The surface of the target that the binder covered was built mostly from helices. Leucines, isoleucines, valines and aromatic rings lay there among many lysines and a few acids, and a short strand at the start of the chain ran along one edge. The target was subunit F of an archaeal DNA-directed RNA polymerase, and the binder was a nanobody, a single antibody domain that reaches its partner mainly through three loops, CDR1, CDR2 and CDR3. Nothing here was measured in a laboratory: every structure and every effect described came from a structure prediction model. Both chains were numbered sequentially from their first residue.

Target sequence: MIEKMEAQNLAGVASLIGKAEETEKIKQLKNYIKKFIKIKEKDAENLKKDIEELDMIKIKGEHVVKIVDILPQDFSDLNKIFNDVSLDEEEANKILEVVRKYK

Starting nanobody: QVQLQESGGGLVQPGGSLRLSCAASGDTSGIRFVGWYRQAPGHQRELVAVKASDGGTIYTESVKGRFTISRDNARKMVYLQMNSLKPEDTAVYYCNAITIPVGLSGYDIGAYWGQGTQVTVSS

This is the structural model for those sequences.
């Protein structure tokens, strides 16, 4: 899955910057973009793990997916994700502290 | 969607300096790379300078030491300071932005271009 997504993203990048002459500097740019995507993929996996390790009963799989996708920054963002259950201030802050590591 | 508008091009003598500006508008939160490319008549567009959001830069060899790319996130501006200009720098210069979604599960990469600004280096 990660390798497939990486390959797709690189093909998209090549198409989007394909107006430019293929040079060693364009190859460097492509590799730099690949690095950003690889870090993003790693961060997604790590954030999912960190949220799950909070071991909070109110957090379900659908919430974890949305947290990774949105990167909630405040209580308002969390309320959009947790529309089915109410988080108290301590619970919300635990989630936001974890998310802040991935800004 | 990102809109880019270049300015600051013009006629300058060899050895002179010029600063190009690029104003970004729209949804700029996902911009991870900004850059300048140029295209001379009869040539393909070539990379001049790129700056990544982590601070790293790429310059084509012919401009190293003479050109500096910079970015002002608060003003949503990208600049290219061009010093010691040569006739070979004559081209239309294009601003570019590459977006990667801000969330961790989106991978739709976008590329956006301005309309270009003419730089002419001539006696």

In the starting model, F33 of CDR1 sat among the target's L29, Y32, I33 and F36. CDR2 added I58, over K25, Q28 and L29, and D54, which hydrogen-bonded to Y32. CDR3 reached further, with L104 among D43, A44, L47, V68 and L71. Each variant below was compared with the working design, the best found up to that point, and its mutations were carried forward only if it was predicted to be better.

The first variant combined A52F and D54I in CDR2 with G103K in CDR3. Its predicted affinity was far lower, and the model could not place it confidently on the target. A52 had rested on Y32 and F36, D54 had touched the same pair and hydrogen-bonded to Y32, and the backbone of G103 had hydrogen-bonded to K40. One likely factor was that isoleucine's side chain cannot replace the hydrogen bond of D54.

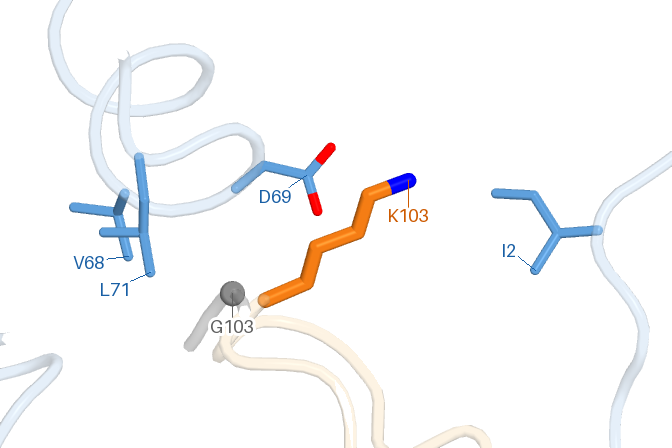
G103K in CDR3, shown near the target's V68, D69 and L71, with the old side chain in gray, the new one in orange and target residues in blue. Throughout, dashed lines are the polar contacts of just the one model drawn; the text counts only contacts that most of the models share.

The next variant carried G56L, I58V and L104G. The modelled interface deteriorated sharply, again without a reliable placement. G56 had offered a backbone hydrogen bond to Y32, I58 had covered K25, Q28 and L29, and L104 had filled a largely nonpolar site while pairing through its backbone with V68. Glycine has no side chain to fill that site, which may explain part of the loss.

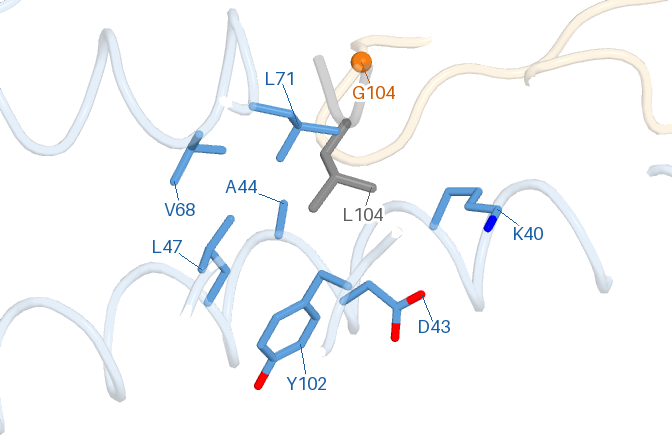
L104G in CDR3, shown with the target's D43, A44, L47, V68 and L71.

I58Y in CDR2 and G106Y in CDR3 were then tried together, and the pair was predicted to be severely damaging. I58 had lain against K25, Q28 and L29, and the backbone of G106 had hydrogen-bonded to K40. Both mutations introduced a large ring, and the added bulk probably did not fit one or both sites; no dependable pose remained to show which.

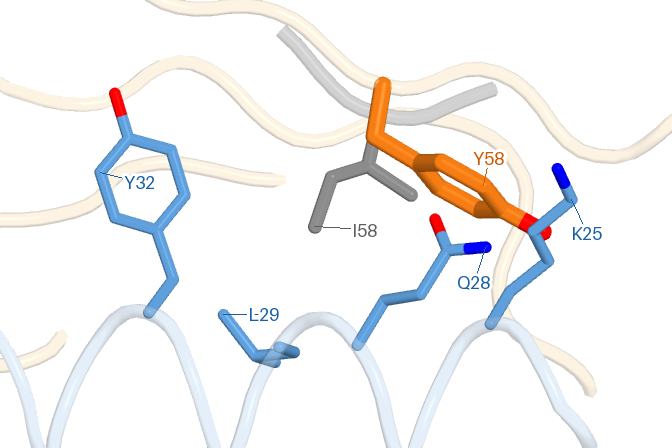
I58Y in CDR2, laid onto the earlier pose beside the target's K25, Q28, L29 and Y32.

Three CDR3 mutations followed: I98L, L104F and I109S. Computed binding went down, though a pose survived. L98 kept only a light touch on I33, F104 exchanged its broad contacts for a slight one with D69, and S109 merely brushed L16, where isoleucine had also met V13 and I37. I58 gained Y32, but A52 lost F36, and P101 and G103 lost their backbone hydrogen bonds to K40. Small, polar serine was probably a poor substitute for isoleucine among nonpolar neighbors.

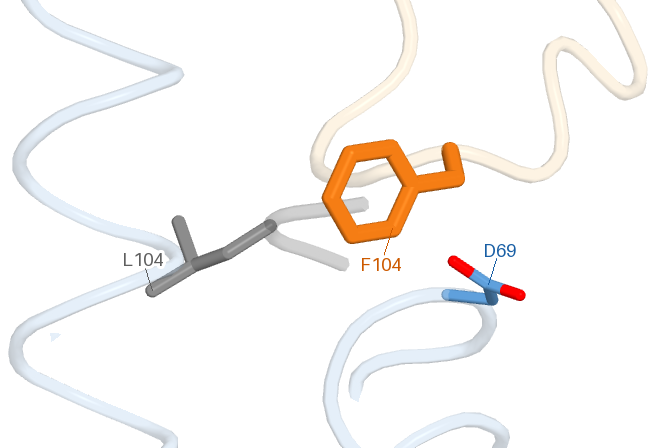
L104F in CDR3, with the old binder laid onto the new pose near the target's D69.

F33V in CDR1 was joined with G106Q and Y107I in CDR3. The modelled interface was much worse and its placement uncertain. F33 had met L29, Y32, I33 and F36; G106 had bonded to K40 through its backbone; and Y107 had spanned M5, N9, I37, K40 and E41. Valine is smaller than phenylalanine and lacks its ring, so it may have left the first of these sites underfilled.

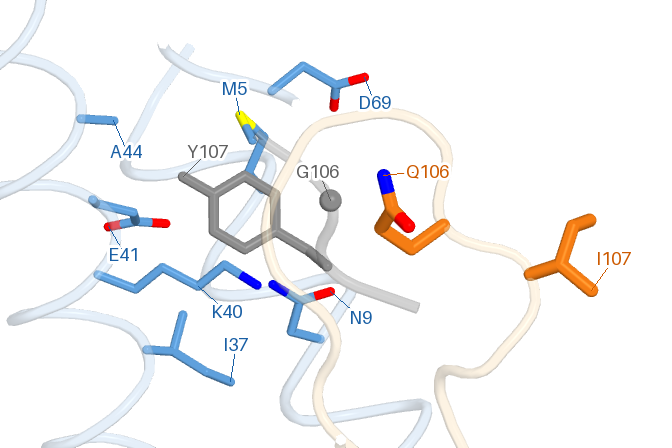
Y107I and G106Q in CDR3, laid onto the earlier pose beside the target's M5, N9, I37, K40 and E41.

Another variant held G56N and I58L in CDR2 and G103S in CDR3. It was computed to be highly unfavorable, with no trustworthy pose. Both glycines had used their backbones to hydrogen-bond, G56 to Y32 and G103 to K40, while I58 had covered K25, Q28 and L29. Side chains added at the glycines may have disturbed those close backbone approaches, although the three mutations were not separated.

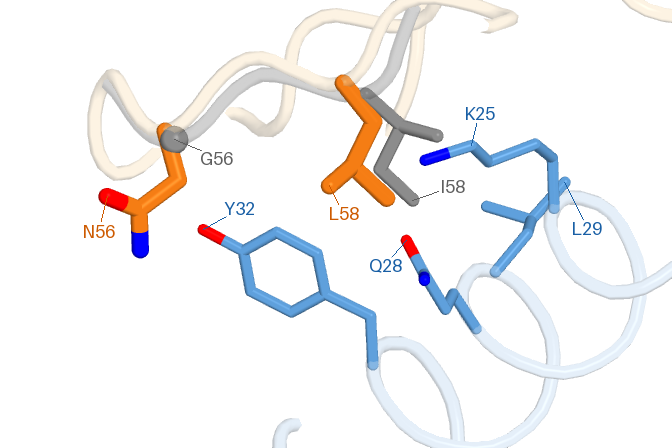
I58L and G56N in CDR2, laid onto the earlier pose beside the target's K25, Q28, L29 and Y32.

F33Y and I109V were conservative in size, yet together they were predicted to be badly damaging, and confidence in the pose was lost. F33 had sat among L29, Y32, I33 and F36, and I109 of CDR3 among V13, L16 and I37. Tyrosine's extra hydroxyl may have been unwelcome in such a nonpolar setting, but the smaller valine could have contributed as well.

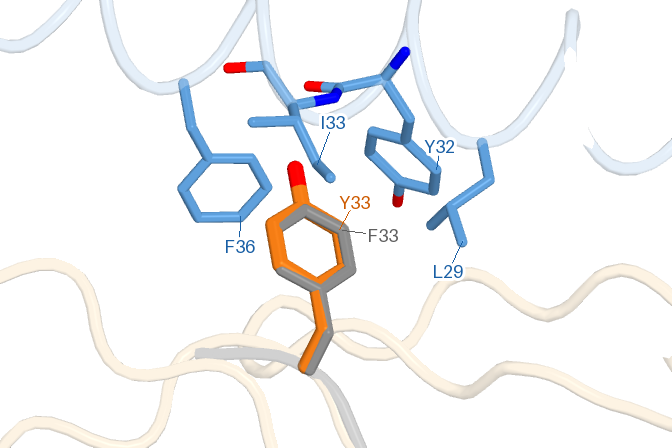
F33Y in CDR1, laid onto the earlier pose beside the target's L29, Y32, I33 and F36.

S53I in CDR2 was paired with G110N in CDR3, and predicted affinity was lower. S53 had grazed F36 and its replacement held no lasting contact; residue 110 touched L16 lightly both before and after. Elsewhere, Y37 gained I17 and I100 gained F36 and I37, whereas F33 and A52 lost F36 and D54 lost its contact with Y32. The losses around the two aromatic residues possibly outweighed the gains.

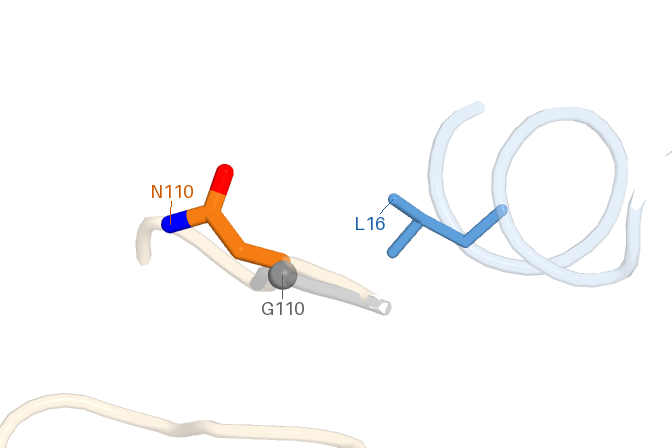
G110N in CDR3, shown with the target's L16.

G30Y in CDR1 came with D108T and G110A in CDR3. The modelled interface improved, and all three mutations entered the working design. The binder shifted on the target. The side chain of Y30 now hydrogen-bonded to the backbone of D69, where glycine had made no steady contact; T108 touched nothing consistently, and A110 still only skimmed L16. I100 gained I37, while A52 lost F36 and the backbone bonds from P101 and G103 to K40 disappeared. The new tyrosine bond was a plausible source of the gain, though not an isolated one.

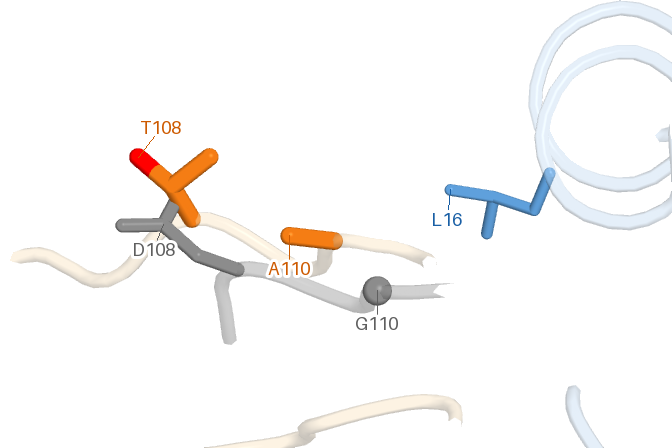
D108T and G110A in CDR3, shown with the target's L16.

On this new background, R32S in CDR1 and S105R in CDR3 were introduced. Computed binding fell steeply, with no settled pose. R32 had lain against F36, despite sitting near the like-charged K40, and S105 had hydrogen-bonded to D69 through both backbone and side chain. Serine removed a positive charge from beside K40, so repulsion there does not explain the loss; the missing cover over F36 or the bulk of the new arginine might.

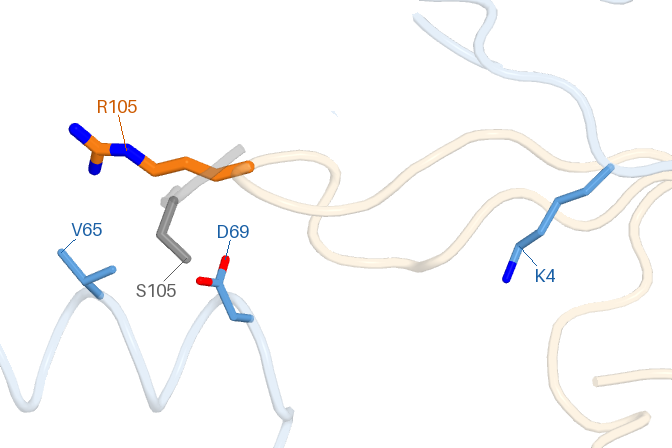
S105R in CDR3, shown with the target's K4, V65 and D69.

F33V, I58V and L104S were combined across the three loops. The variant was predicted to be strongly damaging and could not be placed reliably. F33 and I58 had kept their starting contacts, while L104 now met K48, V65 and V68 and bonded through its backbone to D69. All three replacements were smaller, so lost nonpolar contact was the likeliest common cause.

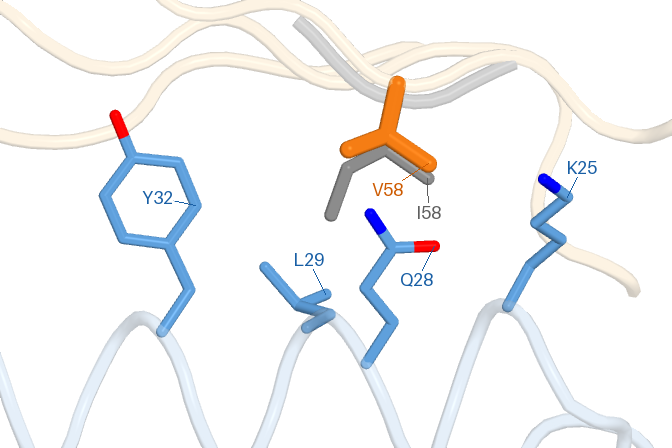
I58V in CDR2, laid onto the earlier pose beside the target's K25, Q28, L29 and Y32.

Y30L in CDR1 joined G103N and L104F in CDR3, and the modelled interface deteriorated. L30 made no lasting contact and, lacking a polar group, could not keep the side-chain hydrogen bond to D69. N103 did gain hydrogen bonds to the backbones of V68 and D69, but F104 left K48, V65 and V68 for M5 and E41. The new bonds evidently did not compensate for the other changes.

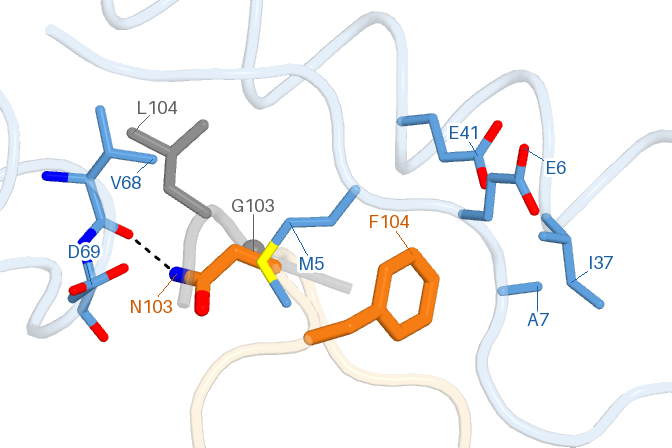
L104F and G103N in CDR3, with the old binder laid onto the new pose near the target's M5, E41, V68 and D69.

D54Y in CDR2 and I98S in CDR3 made up the next variant, which was computed to be very unfavorable and had no convincing pose. D54 had both touched and hydrogen-bonded to Y32; I98 had made only light contact with I17 and I33. Replacing a compact acid with a bulky ring probably upset the fit at Y32, but serine's part remained unknown.

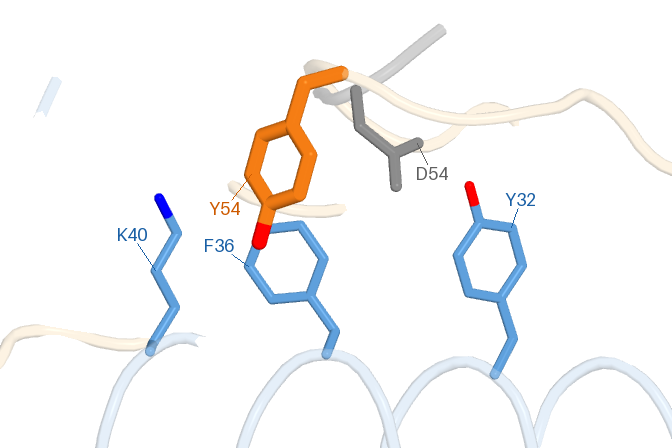
D54Y in CDR2, laid onto the earlier pose beside the target's Y32, F36 and K40.

A52D in CDR2 was tested with I109L in CDR3. Predicted affinity dropped greatly, and the position of the binder became unclear. A52 had rested on Y32 and I109 on L16. The aspartate placed a second negative charge close to D54 within the same loop, which may have been costly.

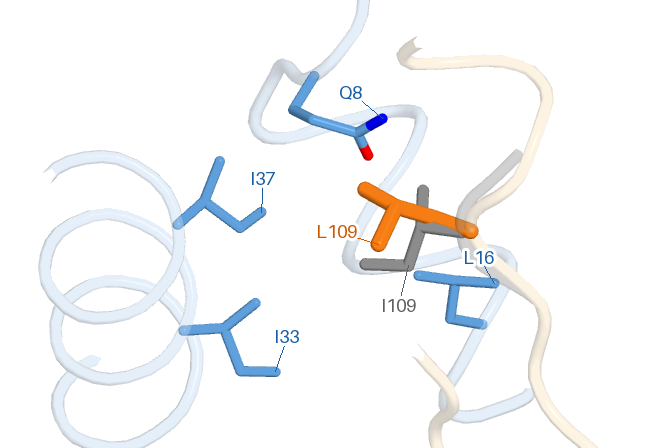
I109L in CDR3, laid onto the earlier pose beside the target's L16, I33 and I37.

S29F in CDR1 and P101R in CDR3 were predicted to be advantageous together, and both were kept. Serine had made no steady contact, whereas F29 reached L71 and Q73, if only lightly. R101, like the proline before it, met nothing consistently. Y30 gained a side-chain hydrogen bond to the backbone of I70, I100 gained F36 and Y107 gained Q8, while S105 lost its bond to D69. Extra nonpolar surface near L71 may have helped.

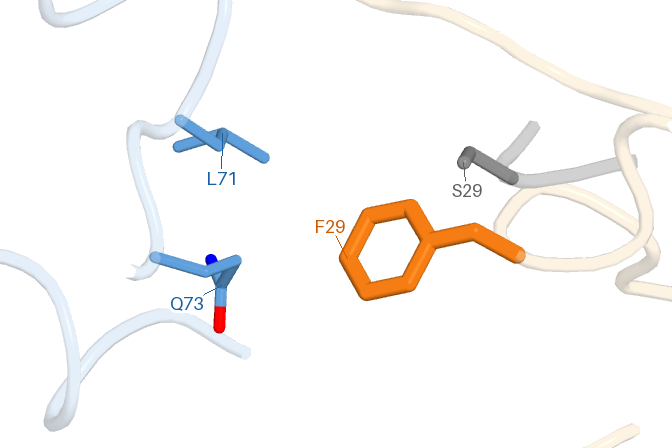
S29F in CDR1, shown with the target's L71 and Q73.

V102W and A111M enlarged two CDR3 side chains, and computed binding went down. W102 kept K40 but exchanged E41 for A44. M111 retained its backbone pairing with M5 and its contact with L16, and added I17. These contacts do not explain the decline; strain from the added bulk was only a possibility.

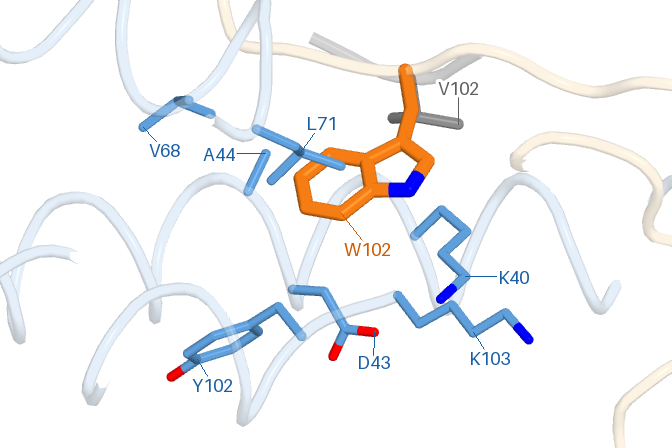
V102W in CDR3, shown with the target's K40, D43 and A44.

I58L in CDR2 and I109L in CDR3 left predicted affinity essentially unchanged, so the pair was tolerated but not carried forward. L58 kept Q28 and L29 and gave up K25. L109 kept I37 but lost L16 and a backbone pairing with A7. Leucine and isoleucine are alike in size and polarity, which probably kept the cost small.

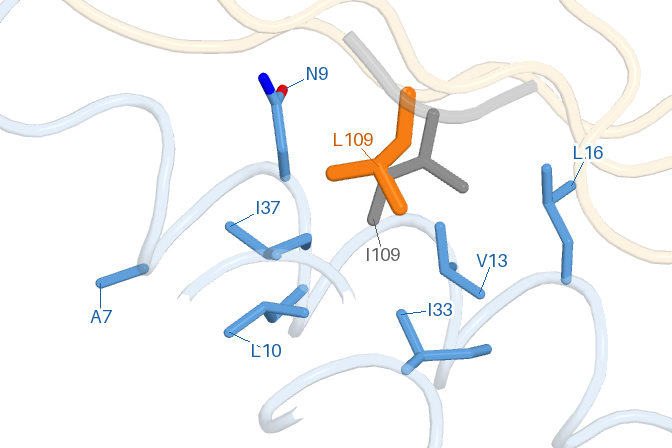
I109L in CDR3, shown with the target's A7, L16 and I37.

T99D and Y107K, both in CDR3, were computed to be favorable and joined the working design. Residue 99 had no steady contact before or after. Y107 had touched Q8, N9, L10 and I37 and hydrogen-bonded to the backbone of L10; K107 gave these up for a salt bridge with E41. S105 regained its hydrogen bonds to D69, while I100 lost F36, and I109 and A111 lost their backbone pairings with A7 and M5. The opposite charges of K107 and E41 offered a reasonable, though unproven, explanation.

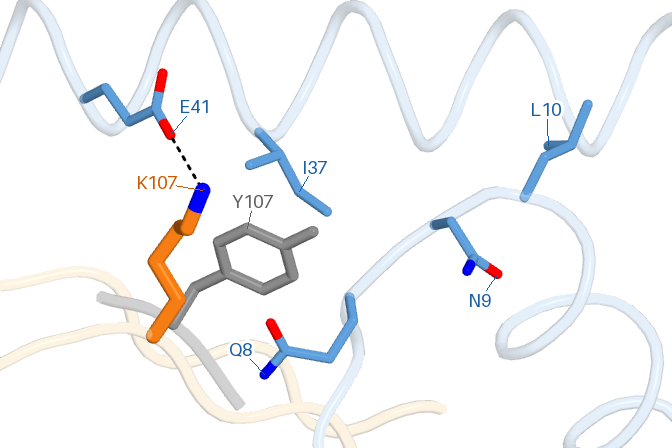
Y107K in CDR3, shown with the target's Q8, N9, L10, I37 and E41.

F33Y in CDR1 returned, now with L104K in CDR3. The modelled interface was far worse, and the binder shifted. Y33 kept only L29, and K104 had no steady contact where leucine had met K48, V65 and V68. F29 also lost L71, and L47 lost L29. A charged lysine was probably ill suited to a site lined by valines and another lysine.

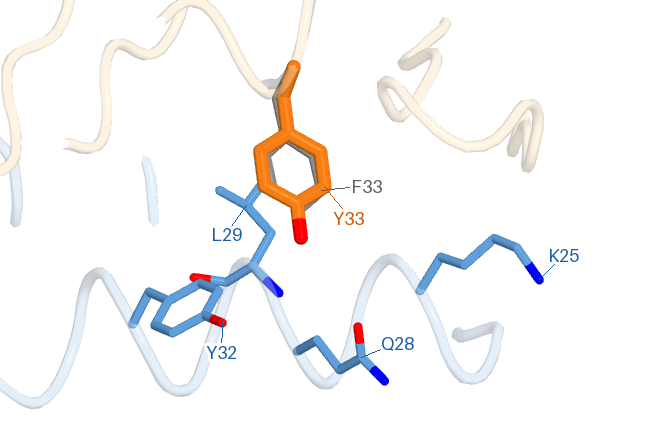
F33Y in CDR1, with the old binder laid onto the new pose near the target's K25, Q28, L29 and Y32.

The best design overall was therefore the one that had gained T99D and Y107K, on top of G30Y, D108T, G110A, S29F and P101R. Its predicted affinity was far higher than that of the starting nanobody, and its modelled interface was confident.

Final nanobody: QVQLQESGGGLVQPGGSLRLSCAASGDTFYIRFVGWYRQAPGHQRELVAVKASDGGTIYTESVKGRFTISRDNARKMVYLQMNSLKPEDTAVYYCNAIDIRVGLSGKTIAAYWGQGTQVTVSS

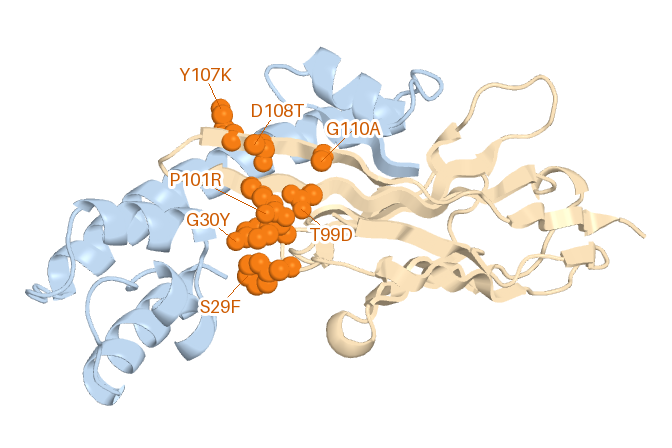
The whole final complex, with the target in pale blue, the binder in pale orange and the side chains that differ from the start as orange spheres.

Taken together, the predictions favored a binder that set a nonpolar ring at position 33 among the target's L29, Y32, I33 and F36. Valine and tyrosine there appeared only in strongly damaging variants, though always with other mutations. They also favored leucine at 104, against V65 and V68: glycine, serine, phenylalanine and lysine all came with losses. At 58 and 109, isoleucine served well and leucine was tolerated when the two were changed together, while smaller side chains at either position occurred only in losing variants. D54 was best left to hydrogen-bond with Y32, and alanine at 52 was best kept small and uncharged. Polar partners were favored at the edges: Y30 for the backbone near D69 and I70, S105 for D69, and K107 for E41. F29 added a modest contact at L71 and Q73. The predictions advised against side chains at glycines 56, 103 and 106, against bulk at 102 and 111, and against asparagine at 110, where alanine was accepted. Because nearly all of these mutations were tested in company, each remains a computed tendency rather than an isolated effect.